Substitutions in a minibinder against a bacterial thioredoxin family protein

The surface that concerns us lies on a thioredoxin family protein from a Bacteroidales bacterium. It is a patchwork of loops and short stretches of helix, taking in a segment with a pair of cysteines, several acidic residues, and a group of leucine, isoleucine and methionine side chains.

The target sequence was: MEIKVLGTGCSSCKALYATVEKVIKELNIDAVLTKEEDLEKIMSYNVMSLPALVIDGKVVAKGRIAESEIKNLLTVKK

The starting binder, 71 residues long, was: SDPFDAVPDGGDEEIAAAKRFARQIHRFVRRNRGDREAVRRAMALFRSMARQKAHLRKGRRIIRILRRLLQ

Predicted starting complex, target first:
Amino acid sequence: MEIKVLGTGCSSCKALYATVEKVIKELNIDAVLTKEEDLEKIMSYNVMSLPALVIDGKVVAKGRIAESEIKNLLTVKK
Amino acid sequence: SDPFDAVPDGGDEEIAAAKRFARQIHRFVRRNRGDREAVRRAMALFRSMARQKAHLRKGRRIIRILRRLLQ
Repeated sequence: MEIKVLGTGCSSCKALYATVEKVIKELNIDAVLTKEEDLEKIMSYNVMSLPALVIDGKVVAKGRIAESEIKNLLTVKK
Repeated sequence: SDPFDAVPDGGDEEIAAAKRFARQIHRFVRRNRGDREAVRRAMALFRSMARQKAHLRKGRRIIRILRRLLQ
């Protein structure tokens, strides 16, 4: 699972990253968490606002995202 | 000669990141003037950054500089 936080390095972007990192550890998820701050790469996701959360190449959430919503997003049923 | 060097980050990572992103917006818009949709999308992200940085004095200075460069 590849998880990417799109942002400008602002405080809300850092908070999102920290919350995602916390959830990954709590749920023992095997994921690679990275930040994306390059404008052209961010634009490739067709987002119009930041921060945004990307899971396996798909934008799943934007803006302020609650920890419980992040847990739901990272818990995929098969 | 970099216009954003007028705003010292003073070790503030959020300000440094804002300067880097602003430089990218300026470069992208300059290089893509003929692609109106690409410019519109870049400007949407600029407005998103501006909203996020409005509470920071140095952030507002960065936004003002970028807006002037994009005229």

Every structure and outcome here was computed from models of the complex, and none was measured.

The binder met the target with two helices. The first carried Glu14, Ala17, Phe21, Gln24 and Phe28, and the second carried Arg41, Ala42, Ala44, Leu45, Ser48 and Gln52. A script chose the substitutions, all in the binder. Each mutant was built on, and compared with, the best design so far, which I will call the incumbent.

Adding E14S+Q52R to the binder was predicted to weaken binding. Glu14 had rested against target Cys10 and hydrogen-bonded to the backbone of target Ser11, whereas serine found no lasting partner. Gln52 had bonded to the backbone of target Leu50, whereas arginine only grazed the target's Ser12, Leu50 and Gly63. Binder Arg41 and Ser48 also lost bonds to the target backbone. The missing hydrogen bonds may explain the decline, though neither substitution could be singled out.

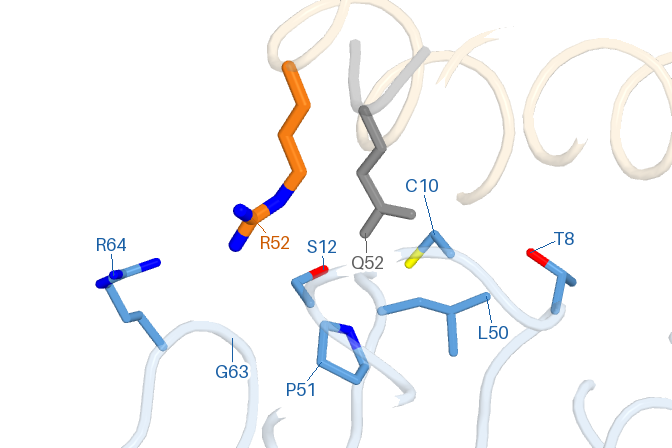
Q52R is shown near target Ser12, Leu50 and Gly63, with the old side chain in gray, the new one in orange and target residues in blue. Each close-up shows one of several predicted models, with close polar atoms joined by dashes; the discussion ignores those that don't recur across predictions.

L45W made predicted binding far weaker. Leu45 had lain along the target loop formed by Val47, Met48, Ser49 and Leu50. With tryptophan there, the binder could not be placed reliably, so I have no new contacts to describe. Presumably the broad, rigid ring did not fit a space that suited leucine.

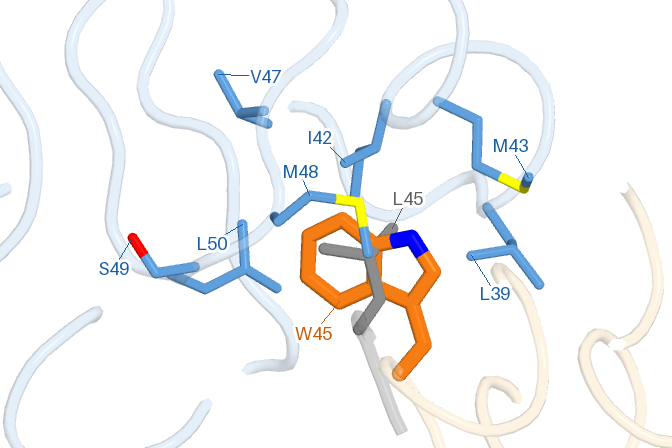
L45W is shown beside the target loop from Val47 to Leu50.

Next came E14N+F21V versus the incumbent, and the mutant was expected to bind far more weakly. Phe21 had sat against target Thr8, Leu39 and Leu50, and Glu14 against target Cys10 and Ser11. Both replacements were shorter and may have failed to reach those partners, but the modelled complex was too uncertain to tell.

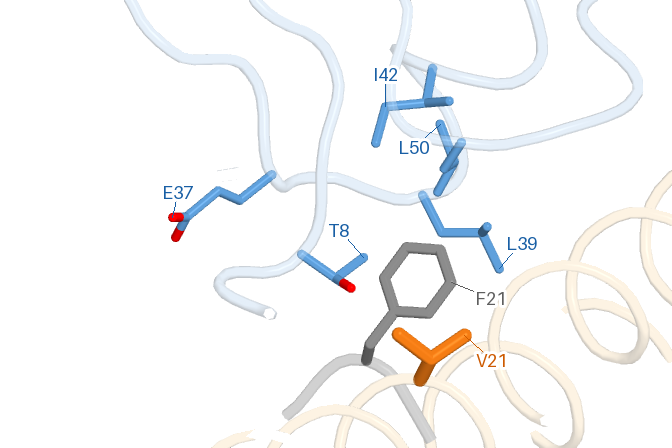
F21V is shown with target Thr8, Leu39, Ile42 and Leu50.

In this binder, E13Q left predicted binding about the same. Glutamate and glutamine alike only brushed target Lys14 from the first helix, which suggested that the charge contributed little here. Binder Arg41 also lost its bond to the backbone of target Met43, at no evident cost. The substitution was not kept.

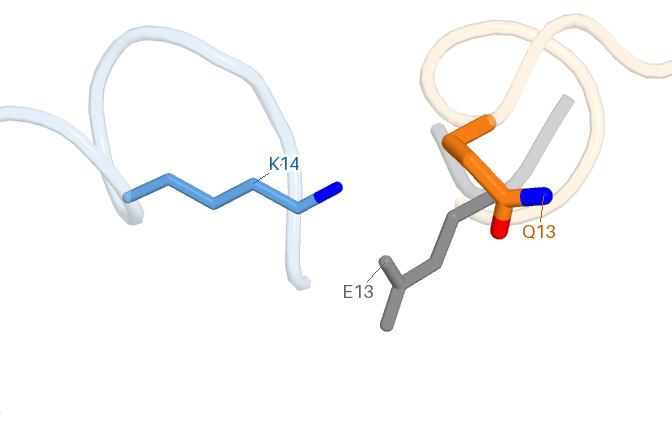
E13Q is shown next to target Lys14.

When R41V was introduced, the computed verdict was essentially no change. Arginine had hydrogen-bonded to the target's Asn46 and Met43 backbone while lying against its Met43 and Met48 side chains. Valine gave up the bonds but still touched both methionines, so nonpolar contact seemed enough to match arginine. The starting design remained the incumbent.

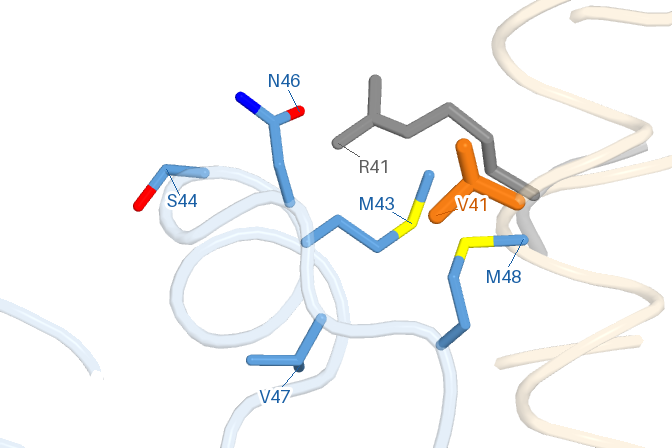
R41V is shown with target Met43, Asn46 and Met48.

Adding F21A was predicted to make binding much weaker. Alanine still reached target Thr8, but no longer Leu39 or Leu50. Contacts around target Met43 shifted too, as binder Leu45 gained one, Ala42 lost its own and Arg41 lost its hydrogen bond. This single substitution pointed to the phenyl ring as an anchor, probably because it filled a hydrophobic space between separate stretches of the target chain.

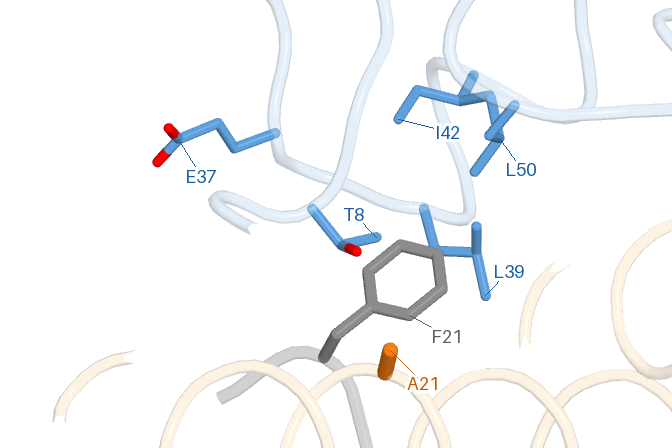
F21A is shown among target Thr8, Leu39 and Leu50.

K53M made predicted binding stronger, and this mutant became the incumbent. Lys53, on the second helix, had only skimmed target Thr8 and Cys10, and methionine only skimmed Cys10, so the direct contacts explained little. Binder Glu14 did gain a hydrogen bond to target Ser11. It may also have helped to remove a charge from the edge of the interface, since charged groups are costly to shield from water.

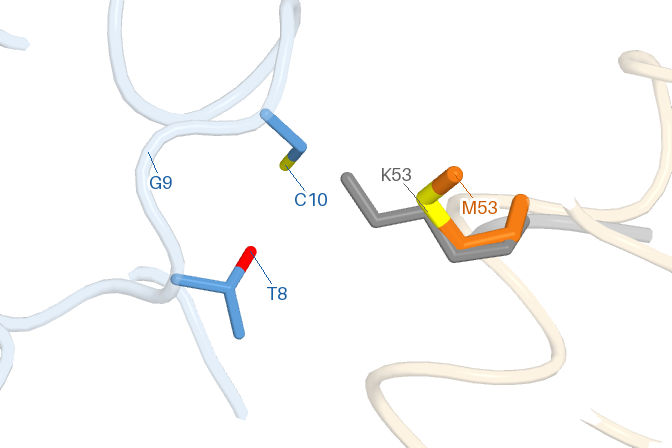
K53M is shown near target Thr8, Gly9 and Cys10.

Set against this new incumbent, Q24H+L45Y was expected to bind far more weakly. Gln24 had hydrogen-bonded to the backbone of target Glu37 and Leu39, and Leu45 had covered the target loop from Val47 to Leu50. The mutant gave no trustworthy bound arrangement. An aromatic ring at binder position 45 may again have been too bulky, although histidine could have shared the blame.

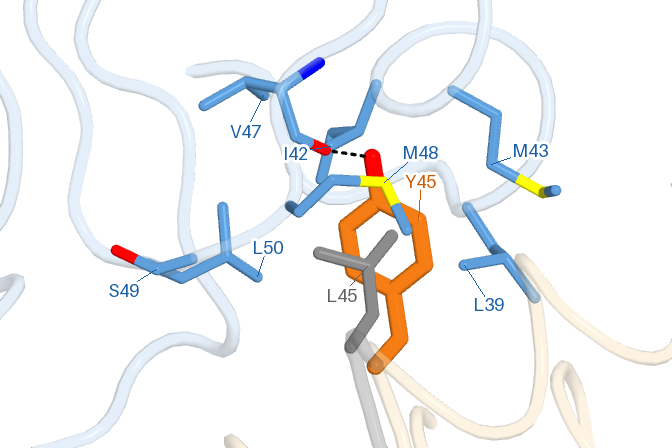
L45Y is shown with target Val47, Met48, Ser49 and Leu50.

In this binder, M53S hardly altered predicted binding, and methionine stayed. Serine made no consistent contact, where methionine had lightly touched target Cys10. Elsewhere, binder Arg20 gained a salt bridge to target Glu37, and binder Phe21 lost touch with target Ile42. Since serine did about as well as methionine, the earlier gain may have come mostly from removing lysine.

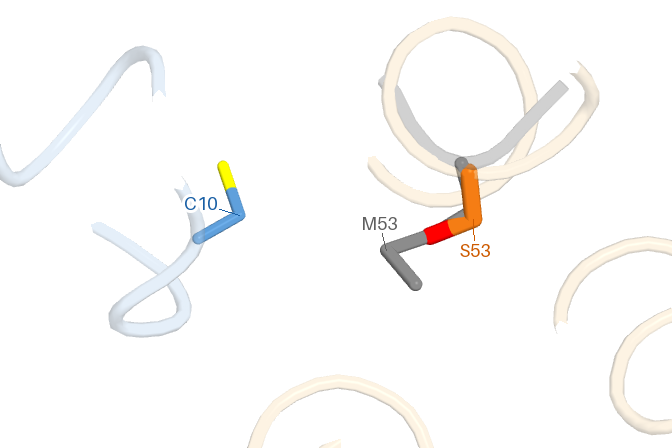
M53S is shown beside target Cys10.

With A42W introduced, the prediction was impaired binding. Alanine and tryptophan both lay against target Met43, so the extra bulk found no new partner. Meanwhile binder Leu45 lost its contact with target Met48. I would infer that the large ring disturbed the way the second helix sat on the neighbouring target loop.

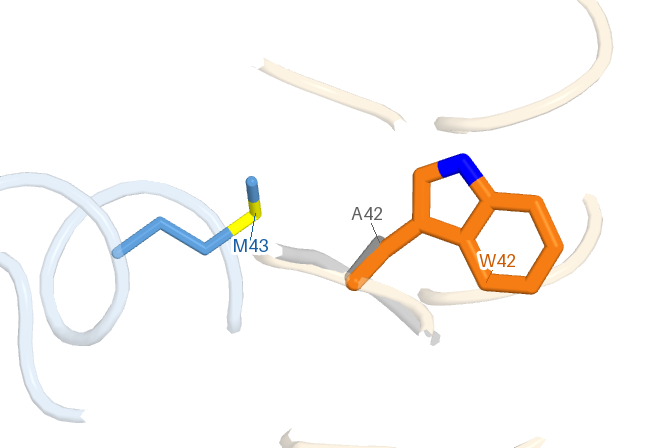
A42W is shown with target Met43.

Adding A17Y was expected to loosen binding. Ala17 had fitted against target Gly9, where the lack of a side chain allows a close approach. Tyrosine kept that contact and reached target Glu37, but binder Glu14 lost a hydrogen bond to target Ser11, and binder Gln24 lost its bond to the Glu37 backbone. The ring probably gained its contact by nudging its neighbours on the first helix out of position.

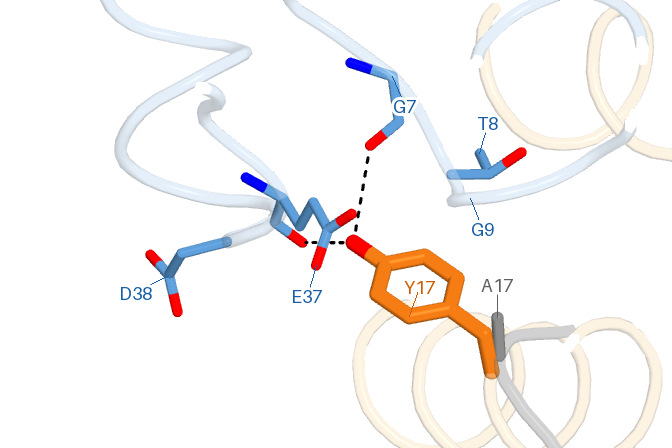
A17Y is shown near target Gly9 and Glu37.

F21I+R41K made modelled binding far weaker. Isoleucine held on to target Thr8 and Leu39 but lost Ile42 and Leu50. Lysine kept target Asn46 and Met48 but let go of Met43. Binder Gln24 lost its bond to the backbone of target Glu37, and a new salt bridge from binder Arg20 to that glutamate did not compensate. The earlier single substitutions made the missing phenyl ring the likelier cause, though this pair could not settle it.

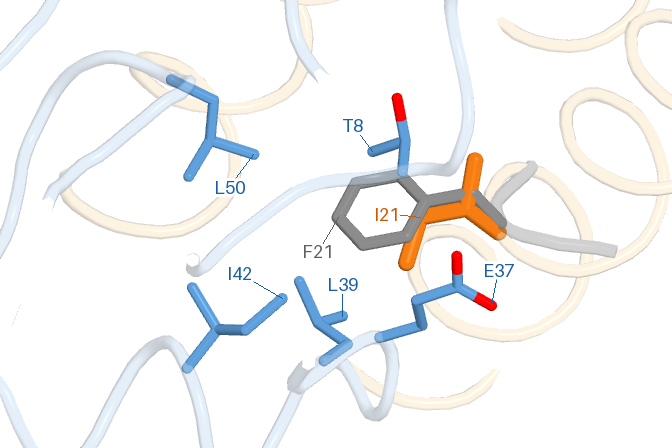
F21I is shown with target Thr8, Leu39, Ile42 and Leu50.

Then came R51H versus the incumbent, and the two were predicted to bind about equally. Arg51, on the second helix, had made only glancing contact with target Ser49, and histidine made none that persisted. There was apparently little to lose, and arginine was retained.

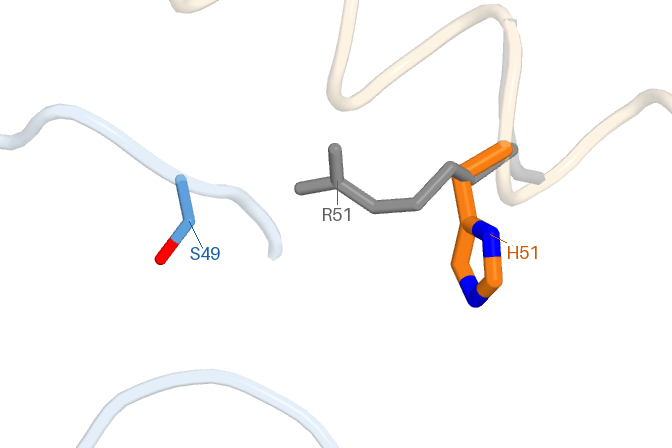
R51H is shown next to target Ser49.

In this binder, F28L reduced predicted binding. Phe28 had spread across target Leu39, Glu40 and Met43. Leucine no longer reached Glu40, and binder Ala42 lost its contact with target Met43. Being hydrophobic was seemingly not enough here, and the broad face of the ring probably covered this target helix better.

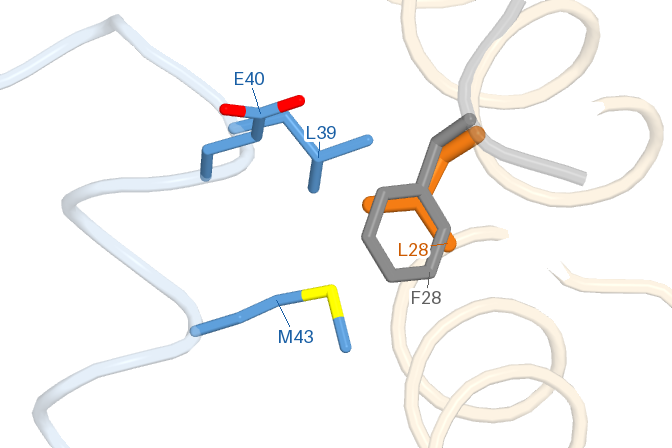
F28L is shown against target Leu39, Glu40 and Met43.

When R41Q was introduced, the computed verdict was improved binding, and the mutant took over as incumbent. Glutamine kept the contacts with target Met43 and Met48 and the bond to the Met43 backbone. In place of arginine's bond to target Asn46, it made one to the backbone of target Val47. Valine had matched arginine with no hydrogen bonds at all, so the advantage plausibly lay in how well a shorter, neutral amide met the backbone of this loop.

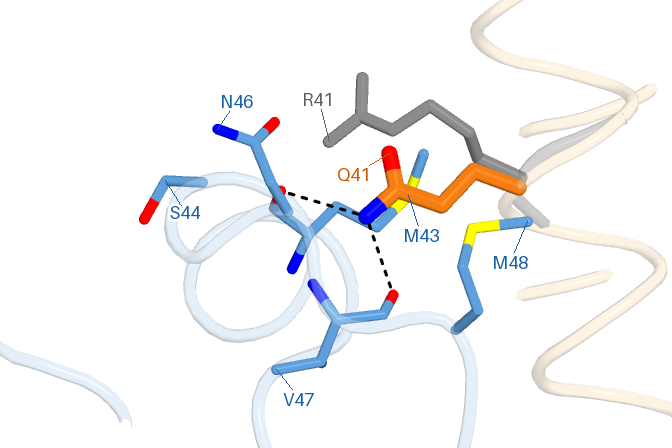
R41Q is shown with target Met43, Asn46, Val47 and Met48.

Adding Q52L+M53F was predicted to tighten binding, and both substitutions were kept. In the incumbent, Gln52 had touched target Cys10 and hydrogen-bonded to the target's Thr8 and Leu50 backbone. Leucine traded those bonds for nonpolar contact with target Cys10, Leu50 and Pro51. Phe53 settled against target Thr8 and Cys10, where methionine had scarcely touched. Binder Ser48 also gained contact with target Leu50, while binder Ala42 and Met49 parted from target Met43 and Thr8, respectively. Better hydrophobic coverage around the cysteine was the likely benefit, and the credit belonged to the pair.

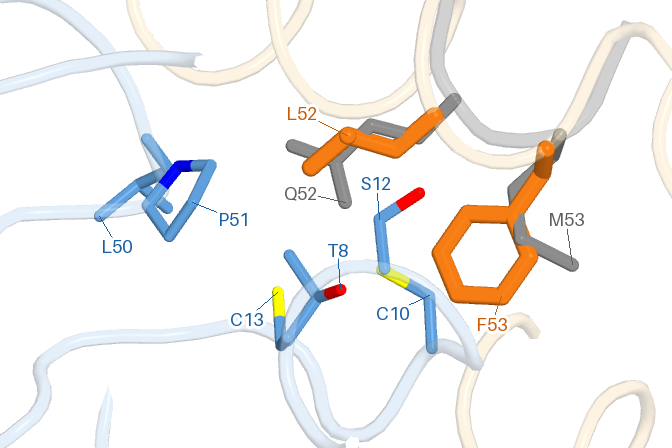
Q52L+M53F is shown with target Thr8, Cys10, Leu50 and Pro51.

That mutant was the best design overall. It differed from the start by R41Q+Q52L+K53F, its interface was modelled with confidence, and its predicted binding was far better than that of the starting design.

Its sequence was: SDPFDAVPDGGDEEIAAAKRFARQIHRFVRRNRGDREAVRQAMALFRSMARLFAHLRKGRRIIRILRRLLQ

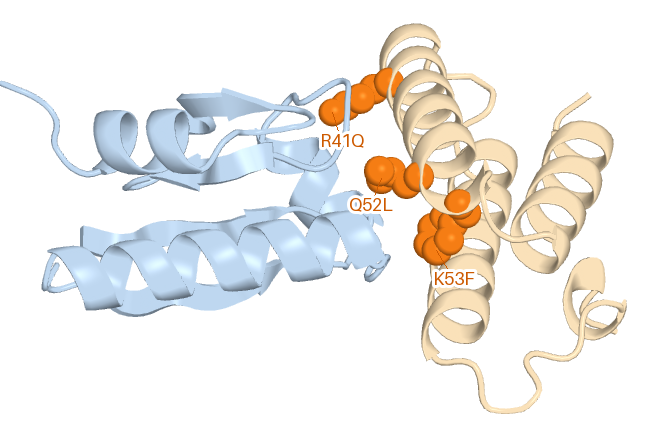
The whole final complex is shown with the target in pale blue, the binder in pale orange and the side chains of R41Q+Q52L+K53F as orange spheres.

So what did this target want from a binder? The predictions favored a closely fitted hydrophobic centre, with phenylalanine at binder position 21 over target Thr8, Leu39, Ile42 and Leu50, another at 28 across the helix bearing target Met43, and leucine at 45 along the adjoining loop. Around that centre they favored glutamine at binder position 41, bonding to the target backbone, and leucine at 52 together with phenylalanine at 53, covering target Cys10. Binder Glu14 and Gln24 supplied further hydrogen bonds to the backbone, although neither was tested alone, while positions 13 and 51 tolerated the substitutions tried.

The predictions argued against shrinking the binder's rings at 21 and 28, leaving lysine at 53, or putting large aromatics in place of Ala17, Ala42 or Leu45. Where the binder already lay close to the target, they favored keeping the side chain that fitted.